# Binding a helix and strand surface of a glyoxalase-domain protein

A phenylalanine on one of the target's helices is the landmark of this site, with hydrophobic neighbours around it and a strand bearing charged side chains nearby. The target is a glyoxalase/fosfomycin resistance/dioxygenase domain-containing protein from Actinomycetes, and the binder is a 126-residue nanobody. Every structure and effect described here is predicted, and none comes from measurement.

Target sequence: MDASLDLVVLYTEQVEACREFYAHLGLPLVAEKHGDGPLHHAAVLANGTVVEIYPGTAGRTTDRLRLAFTVAAAADLPAGTHRLEDPDGRVVIVTAR

Starting nanobody: QVQLVETGGGLVQPGGSLRLSCTASGFPFFFNSLRWVRQAPGKGLEWLSGISSLGTSTTYADSVKGRFTISRDNAKNTLYLQMNSLQPDDTAVYFCAAPDTSNLDAESGDDVYGYWGQGTQVTVSS

The two are predicted to dock like this:
Amino acid sequence: MDASLDLVVLYTEQVEACREFYAHLGLPLVAEKHGDGPLHHAAVLANGTVVEIYPGTAGRTTDRLRLAFTVAAAADLPAGTHRLEDPDGRVVIVTAR
Amino acid sequence: QVQLVETGGGLVQPGGSLRLSCTASGFPFFFNSLRWVRQAPGKGLEWLSGISSLGTSTTYADSVKGRFTISRDNAKNTLYLQMNSLQPDDTAVYFCAAPDTSNLDAESGDDVYGYWGQGTQVTVSS
């Protein structure tokens, strides 16, 4: 039995900034709302892992977390491996190809 | 290939204002934080201000808080510093700084700004 990662939720006070950052990387974020819960965003990655950008409040955010992605290269993100920094100051390692 | 070019320096009277610009190329500007730093004659480097990757978080040294404003325009790959109420003690060469994105082991909060421009001179004198 091999483990797999099914879901990661980033709780942030900066939902729109984080949405824009990760969408610009190529994550296919879609706005979602479930019942009376807040508006948030979810992306299903190529391997089936879900990444969510979800509203948090002061003292109730994900805070420090390091993630790595493989994405398509672009003019402002050339092929290679990059250390990036998201709007909340998280290190994001990205391999663009 | 990384290039940072500061402009907008000059001579100004005390109480005056200047707006500095820093145009960047050759690194993923959109995805990273940026800083302004200065060096007064015969002094060490002084960190002044930082801004997050989408401009939603800003920080300032106490010496400039309330007088200087950092901003960025990601469409133009340009960082700005609006400097108001300038005083003779603000005389310095001003640099913008960008992170070395090839340093994959650096943690958030490390001082790993490895790319610097050549600077622009600001002189505040009556």

Numbering is sequential along each chain and follows no antibody scheme. Of the nanobody's binding loops, CDR1 lies against the target helix around Phe21 and reaches the strand at Leu84 and Glu85. CDR2 meets target Gln14, Ala17 and Phe21, while CDR3 follows the strand from Thr81 to Arg83 and extends to Arg64 and Arg66. Each design is compared with the parent sequence, meaning the best one so far.

## Polar and aromatic contacts across the loops

The first design carries Ser57→Arg, and its predicted affinity increases relative to the starting nanobody. In CDR2, Ser57 only grazes target Gln14. The longer arginine lies against Gln14 and forms a salt bridge with target Asp88, so the gain probably comes from reaching a charge that serine cannot. Arg57 joins the parent sequence.

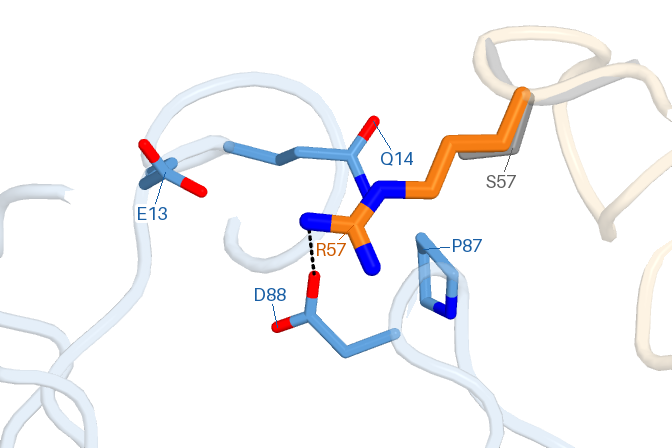
Ser57→Arg near target Gln14, Pro87 and Asp88, with the old side chain in gray, the new one in orange and target residues in blue. Here and below, any dashes link polar atoms that lie close in one sampled model; the discussion ignores those that don't recur across predictions.

Phe30→Tyr is predicted to make the binder neither more nor less potent at binding the target. Either ring at this CDR1 position rests on target His24, and the tyrosine hydroxyl adds a hydrogen bond to target Glu20. Such a bond may do little more than replace bonds to water. Phe30 stays.

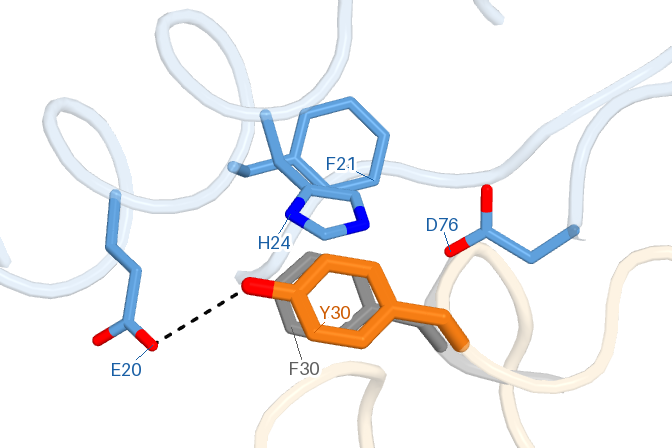
Phe30→Tyr beside target Glu20, Phe21 and His24.

Our model suggests that Leu104→Phe, in CDR3, leaves recognition of the target about the same. Leucine lies along target Thr81, His82 and Arg83, while phenylalanine exchanges the Arg83 contact for one with Ile93. Both keep a backbone hydrogen bond with target Arg66. This surface seems to accept either hydrophobic shape, and Leu104 is retained.

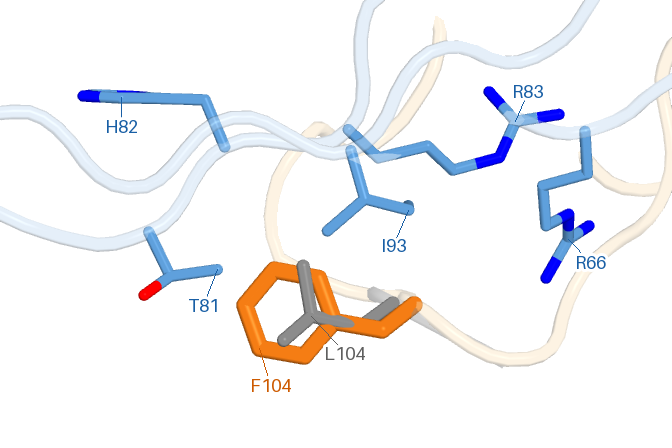
Leu104→Phe with target Arg66, Thr81, His82, Arg83 and Ile93.

With Ser33→Thr/Arg57→Ser on the binder, computed affinity falls below that of the parent sequence. In CDR1, Ser33 hydrogen-bonds to target Glu85, whereas threonine simply rests against it. The restored Ser57 bonds to target Gln14 but gives up the salt bridge to Asp88. Undoing the earlier gain could account for the decline, although the share due to threonine is unknown. Neither mutation is kept.

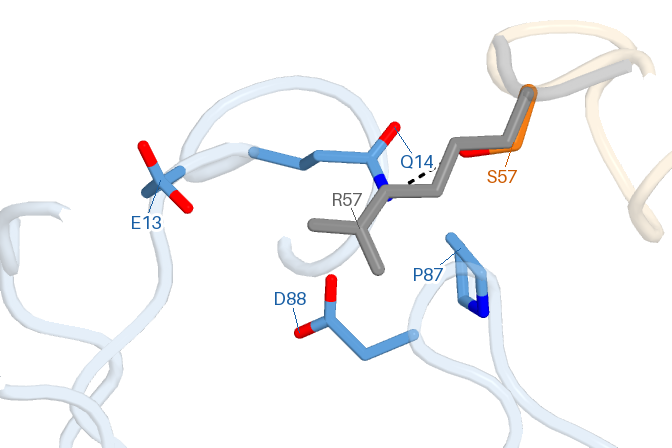
Arg57→Ser near target Glu13, Gln14, Pro87 and Asp88.

## CDR2 at the helix and CDR3 along the strand

Thr56→Asn/Leu104→Gln renders the binder far less potent in the prediction. Asn56 preserves threonine's hydrogen bond to target Gln14, touches Ala17 and bonds to the backbone of Pro87. Gln104 keeps the backbone bond with target Arg66 but leaves Thr81, His82 and Arg83 for Ile93. Elsewhere, binder Asn103 gains a backbone hydrogen bond with target Arg83, and binder Ser108 bonds to target Glu85.

Extra hydrogen bonds thus need not improve a design. Losing hydrophobic cover on the strand is one possible cost, but the effects of the two mutations cannot be separated. Both are discarded.

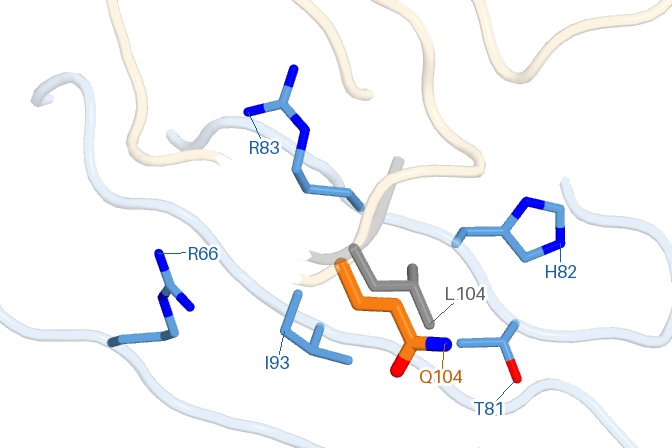
Leu104→Gln with target Arg66, Thr81, His82, Arg83 and Ile93.

According to the model, Asp105→Trp has no appreciable effect on recognition. Aspartate and tryptophan alike only brush target Arg66 from this CDR3 position. A large ring presumably offers little without a surface to settle on, and the parent sequence keeps Asp105.

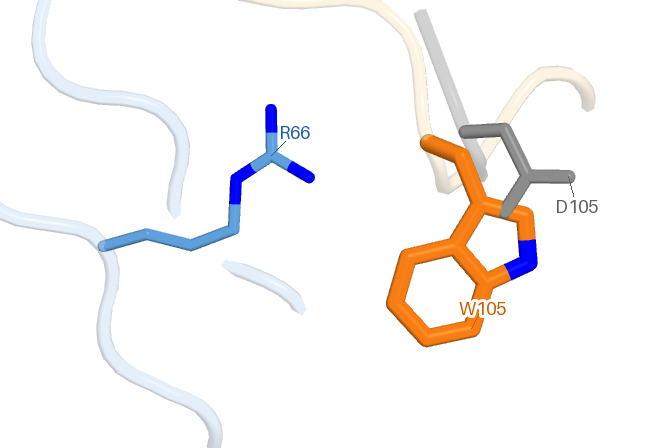
Asp105→Trp near target Arg66.

The design with Thr56→Ile has much lower predicted affinity than the parent sequence. Isoleucine contacts target Ala17, and binder Leu54 picks up target Pro87, but the hydrogen bond to target Gln14 disappears. Threonine and isoleucine both branch at the beta carbon, which points to the missing hydroxyl or the added bulk as the likely problem. Thr56 remains.

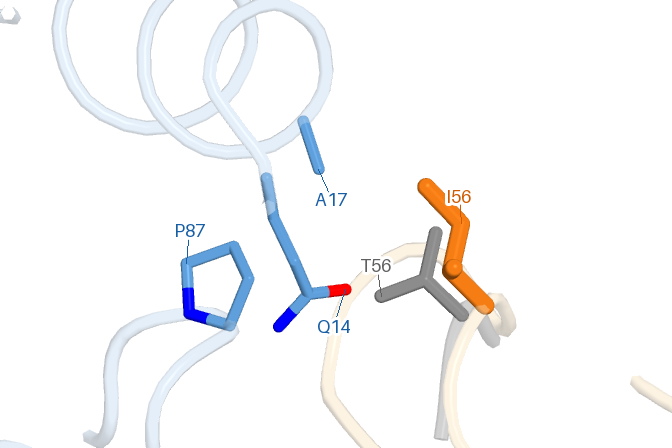
Thr56→Ile among target Gln14, Ala17 and Pro87.

## The hydrophobic patch and its charged surroundings

Phe31→Glu/Tyr113→Asp is expected to leave the binder far less potent. In the parent sequence, Phe31 of CDR1 nestles among target Phe21, His24, Leu25, Leu77 and Leu84 and pairs its backbone with that of Glu85. Tyr113 of CDR3 hardly reaches target Glu85.

The mutant cannot be placed reliably on the target, so its contacts are unknown. Burying a carboxylate among nonpolar residues is generally costly, which makes Glu31 a plausible cause, but Asp113 may also contribute. Neither is carried forward.

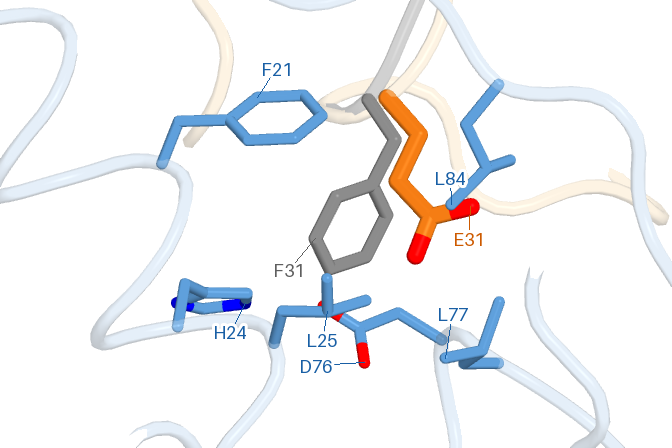
Phe31→Glu, with the variant laid onto the earlier design's pose, among target Phe21, His24, Leu25, Leu77 and Leu84.

Our model suggests that Leu54→Val/Ser108→Asp enhances recognition of the target. In CDR2, Leu54 touches target Glu20 and Phe21, while the shorter valine fits against Ala17, Phe21 and Pro87. Binder Phe30 also gains contact with target Phe21.

In CDR3, Ser108 bonds to the backbone of target Gly89. Aspartate instead lies against target Arg64 and Val91 and forms salt bridges with Arg64 and Arg66. Both a snugger fit and complementary charge could help, and neither can take sole credit. Val54 and Asp108 enter the parent sequence together.

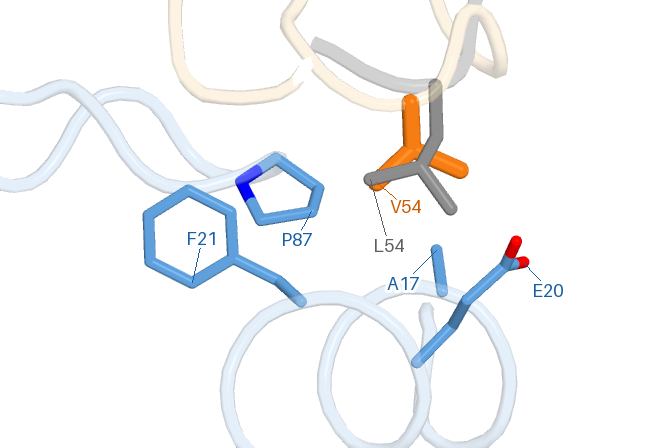
Leu54→Val against target Ala17, Glu20, Phe21 and Pro87.

With Ser33→Pro, computed affinity rises above that of the updated parent sequence. Proline rests on target Glu85 in place of serine's hydrogen bond. Binder Asn32 meanwhile loses its contact with target Leu84 and its bond to the Glu85 backbone. These contacts do not explain the gain, though proline's restricted backbone might hold CDR1 in a useful shape. Pro33 is adopted.

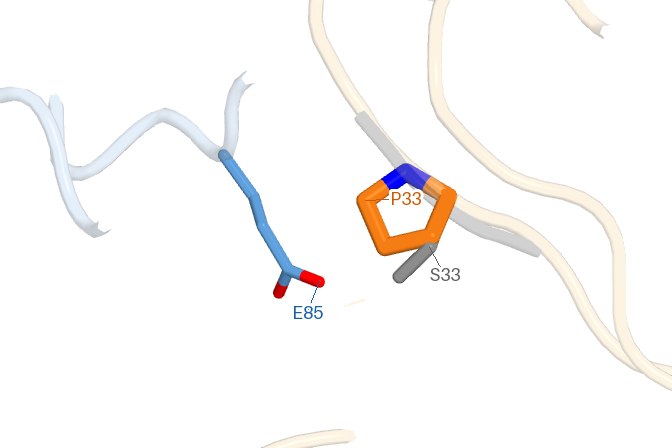
Ser33→Pro beside target Glu85.

## Side chains and backbone at the helix and strand

Thr56→Asp renders the modelled binder much less potent. Aspartate still touches target Ala17, but the hydrogen bond to Gln14 is lost, as is the bond from binder Ser53 to the backbone of target Asp86. Aspartate and isoleucine differ greatly, yet both lose the Gln14 bond, suggesting that threonine's small, neutral, hydroxyl-bearing side chain suits this spot. Asparagine keeps that bond, but its accompanying mutation obscures whether this is enough. Thr56 is kept.

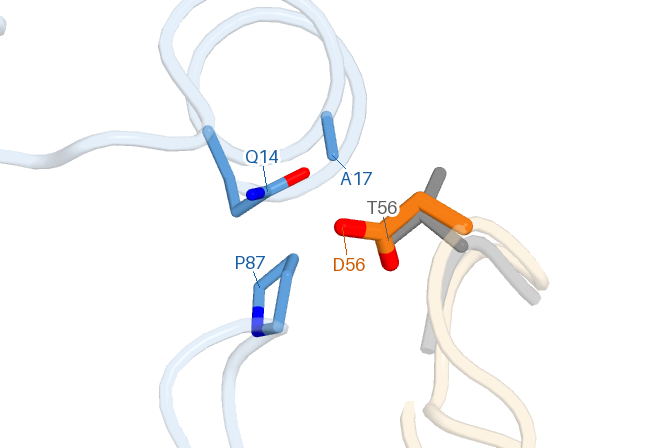
Thr56→Asp among target Gln14, Ala17 and Pro87.

The model indicates that Asn103→Glu does little to recognition. Asn103 in CDR3 makes only glancing contact with target Arg83. Glutamate forms a backbone hydrogen bond with it, while binder Pro28 loses touch with target Leu77. No salt bridge appears, which may be why the added charge brings no benefit. The parent sequence is unchanged.

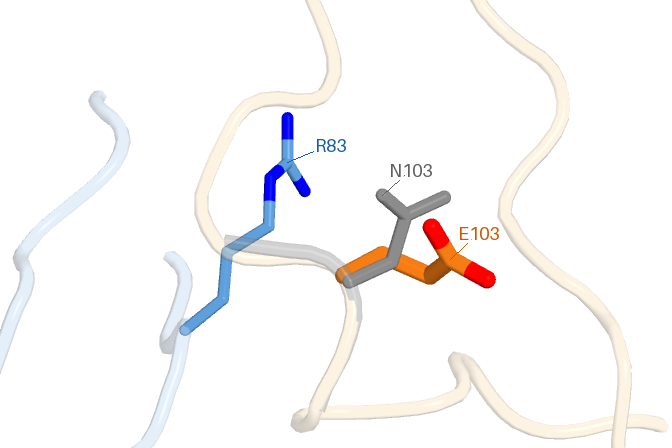
Asn103→Glu beside target Arg83.

The Val54→Gly design shows decreased predicted affinity. Valine fills the space beside target Ala17, Phe21 and Pro87, whereas glycine makes no lasting contact. Binder Thr56 also comes away from target Ala17, and binder Pro28 from target Leu77. Leucine and valine both cover part of the helix, so some nonpolar bulk appears useful here. Val54 stays.

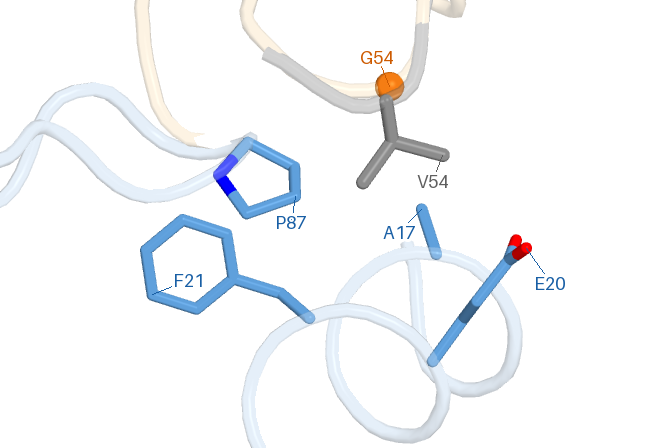
Val54→Gly with target Ala17, Glu20, Phe21 and Pro87.

Thr101→Glu leaves the binder's predicted potency about where it is. This CDR3 position pairs backbone to backbone with target Arg83 whichever residue is present. Glutamate also leans on target His82 and hydrogen-bonds to it, and binder Pro28 gains contact with the same histidine. The shared backbone bond may matter more than these additions. Thr101 is retained.

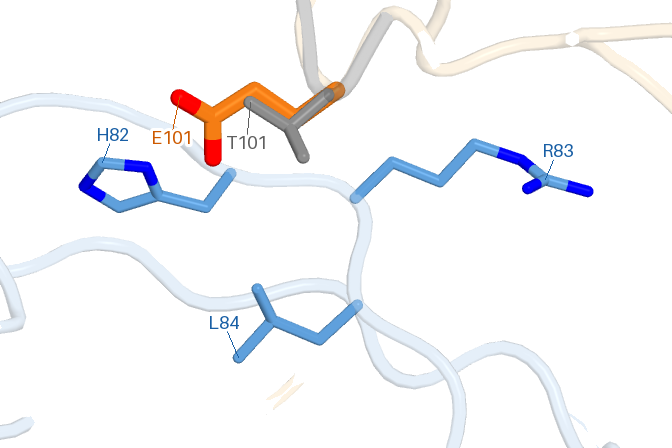
Thr101→Glu along target His82, Arg83 and Leu84.

## Within CDR1 and at the base of CDR3

Our model suggests that Phe31→Asn severely hinders recognition of the target. Asparagine keeps the backbone pairing with target Glu85, still touches Phe21, Leu25 and Leu84, and adds a hydrogen bond to the Phe21 backbone. However, it no longer reaches target His24 or Leu77. Binder Phe30 also loses target Phe21, although binder Pro28 gains target His82.

Here position 31 changes alone. A small polar amide seems a poor substitute for a ring that fills the hydrophobic patch, a reading consistent with the Glu31 design. Phe31 remains.

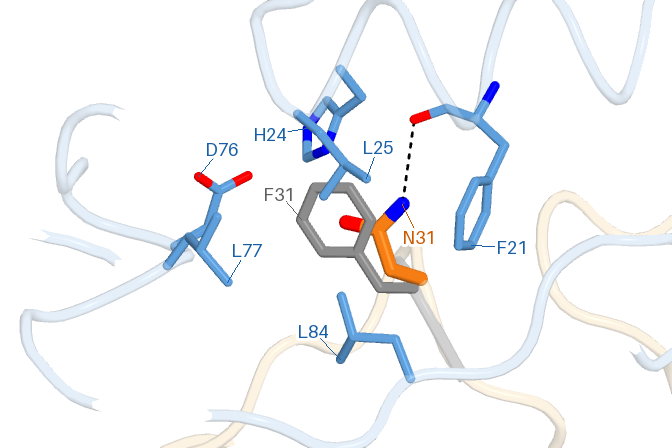
Phe31→Asn among target Phe21, His24, Leu25, Leu77 and Leu84.

With Gly114→Ser, computed affinity roughly matches that of the parent sequence. Neither residue engages the target consistently from this position near the end of CDR3, so the hydroxyl probably has nothing to contribute. Gly114 is kept.

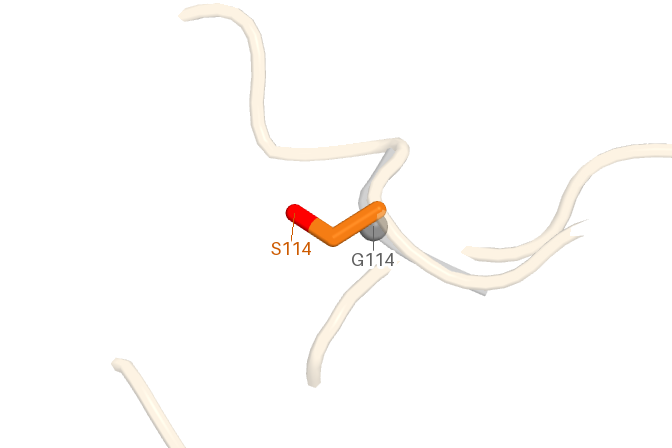
Gly114→Ser, with no target residue close enough to be drawn.

## The interface as a whole

The best design carries Ser33→Pro/Leu54→Val/Ser57→Arg/Ser108→Asp. It is predicted to bind far better than the starting nanobody, and its interface is modelled with confidence.

Final nanobody: QVQLVETGGGLVQPGGSLRLSCTASGFPFFFNPLRWVRQAPGKGLEWLSGISSVGTRTTYADSVKGRFTISRDNAKNTLYLQMNSLQPDDTAVYFCAAPDTSNLDAEDGDDVYGYWGQGTQVTVSS

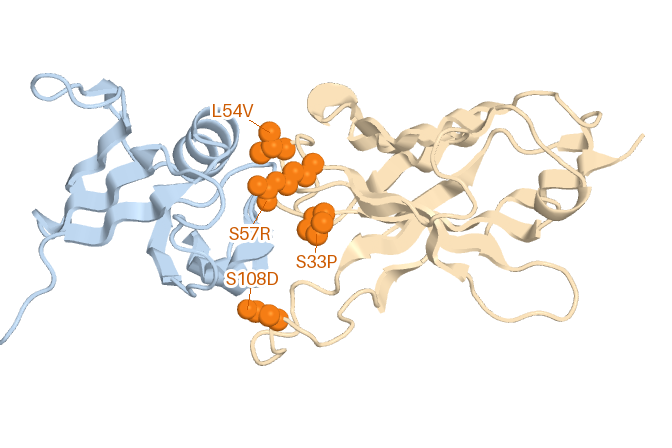
The whole final complex, with the target in pale blue, the binder in pale orange and the side chains that differ from the start as orange spheres.

The predictions favor a hydrophobic centre around target Phe21. Binder Phe31 supplies a large aromatic ring between helix and strand, and Val54 supplies compact nonpolar bulk beside target Ala17 and Pro87. Nearby, threonine is preferred at binder position 56, where it bonds to target Gln14, and proline is preferred to serine at 33.

Around this centre, the favored charges are those that reach a partner: binder Arg57 pairs with target Asp88, and binder Asp108 with target Arg64 and Arg66, although Asp108 is assessed only alongside Val54. Binder Glu107 also pairs with target Arg64 but is never varied. Along the strand, binder position 101 contributes a backbone bond, and 104 accepts leucine or phenylalanine.

The substitutions tried at binder positions 30, 101, 103, 105 and 114 offer little predicted gain. The predictions argue against a polar or charged residue at 31, removing the side chain at 54, and replacing the threonine at 56 with a hydrophobic or acidic residue.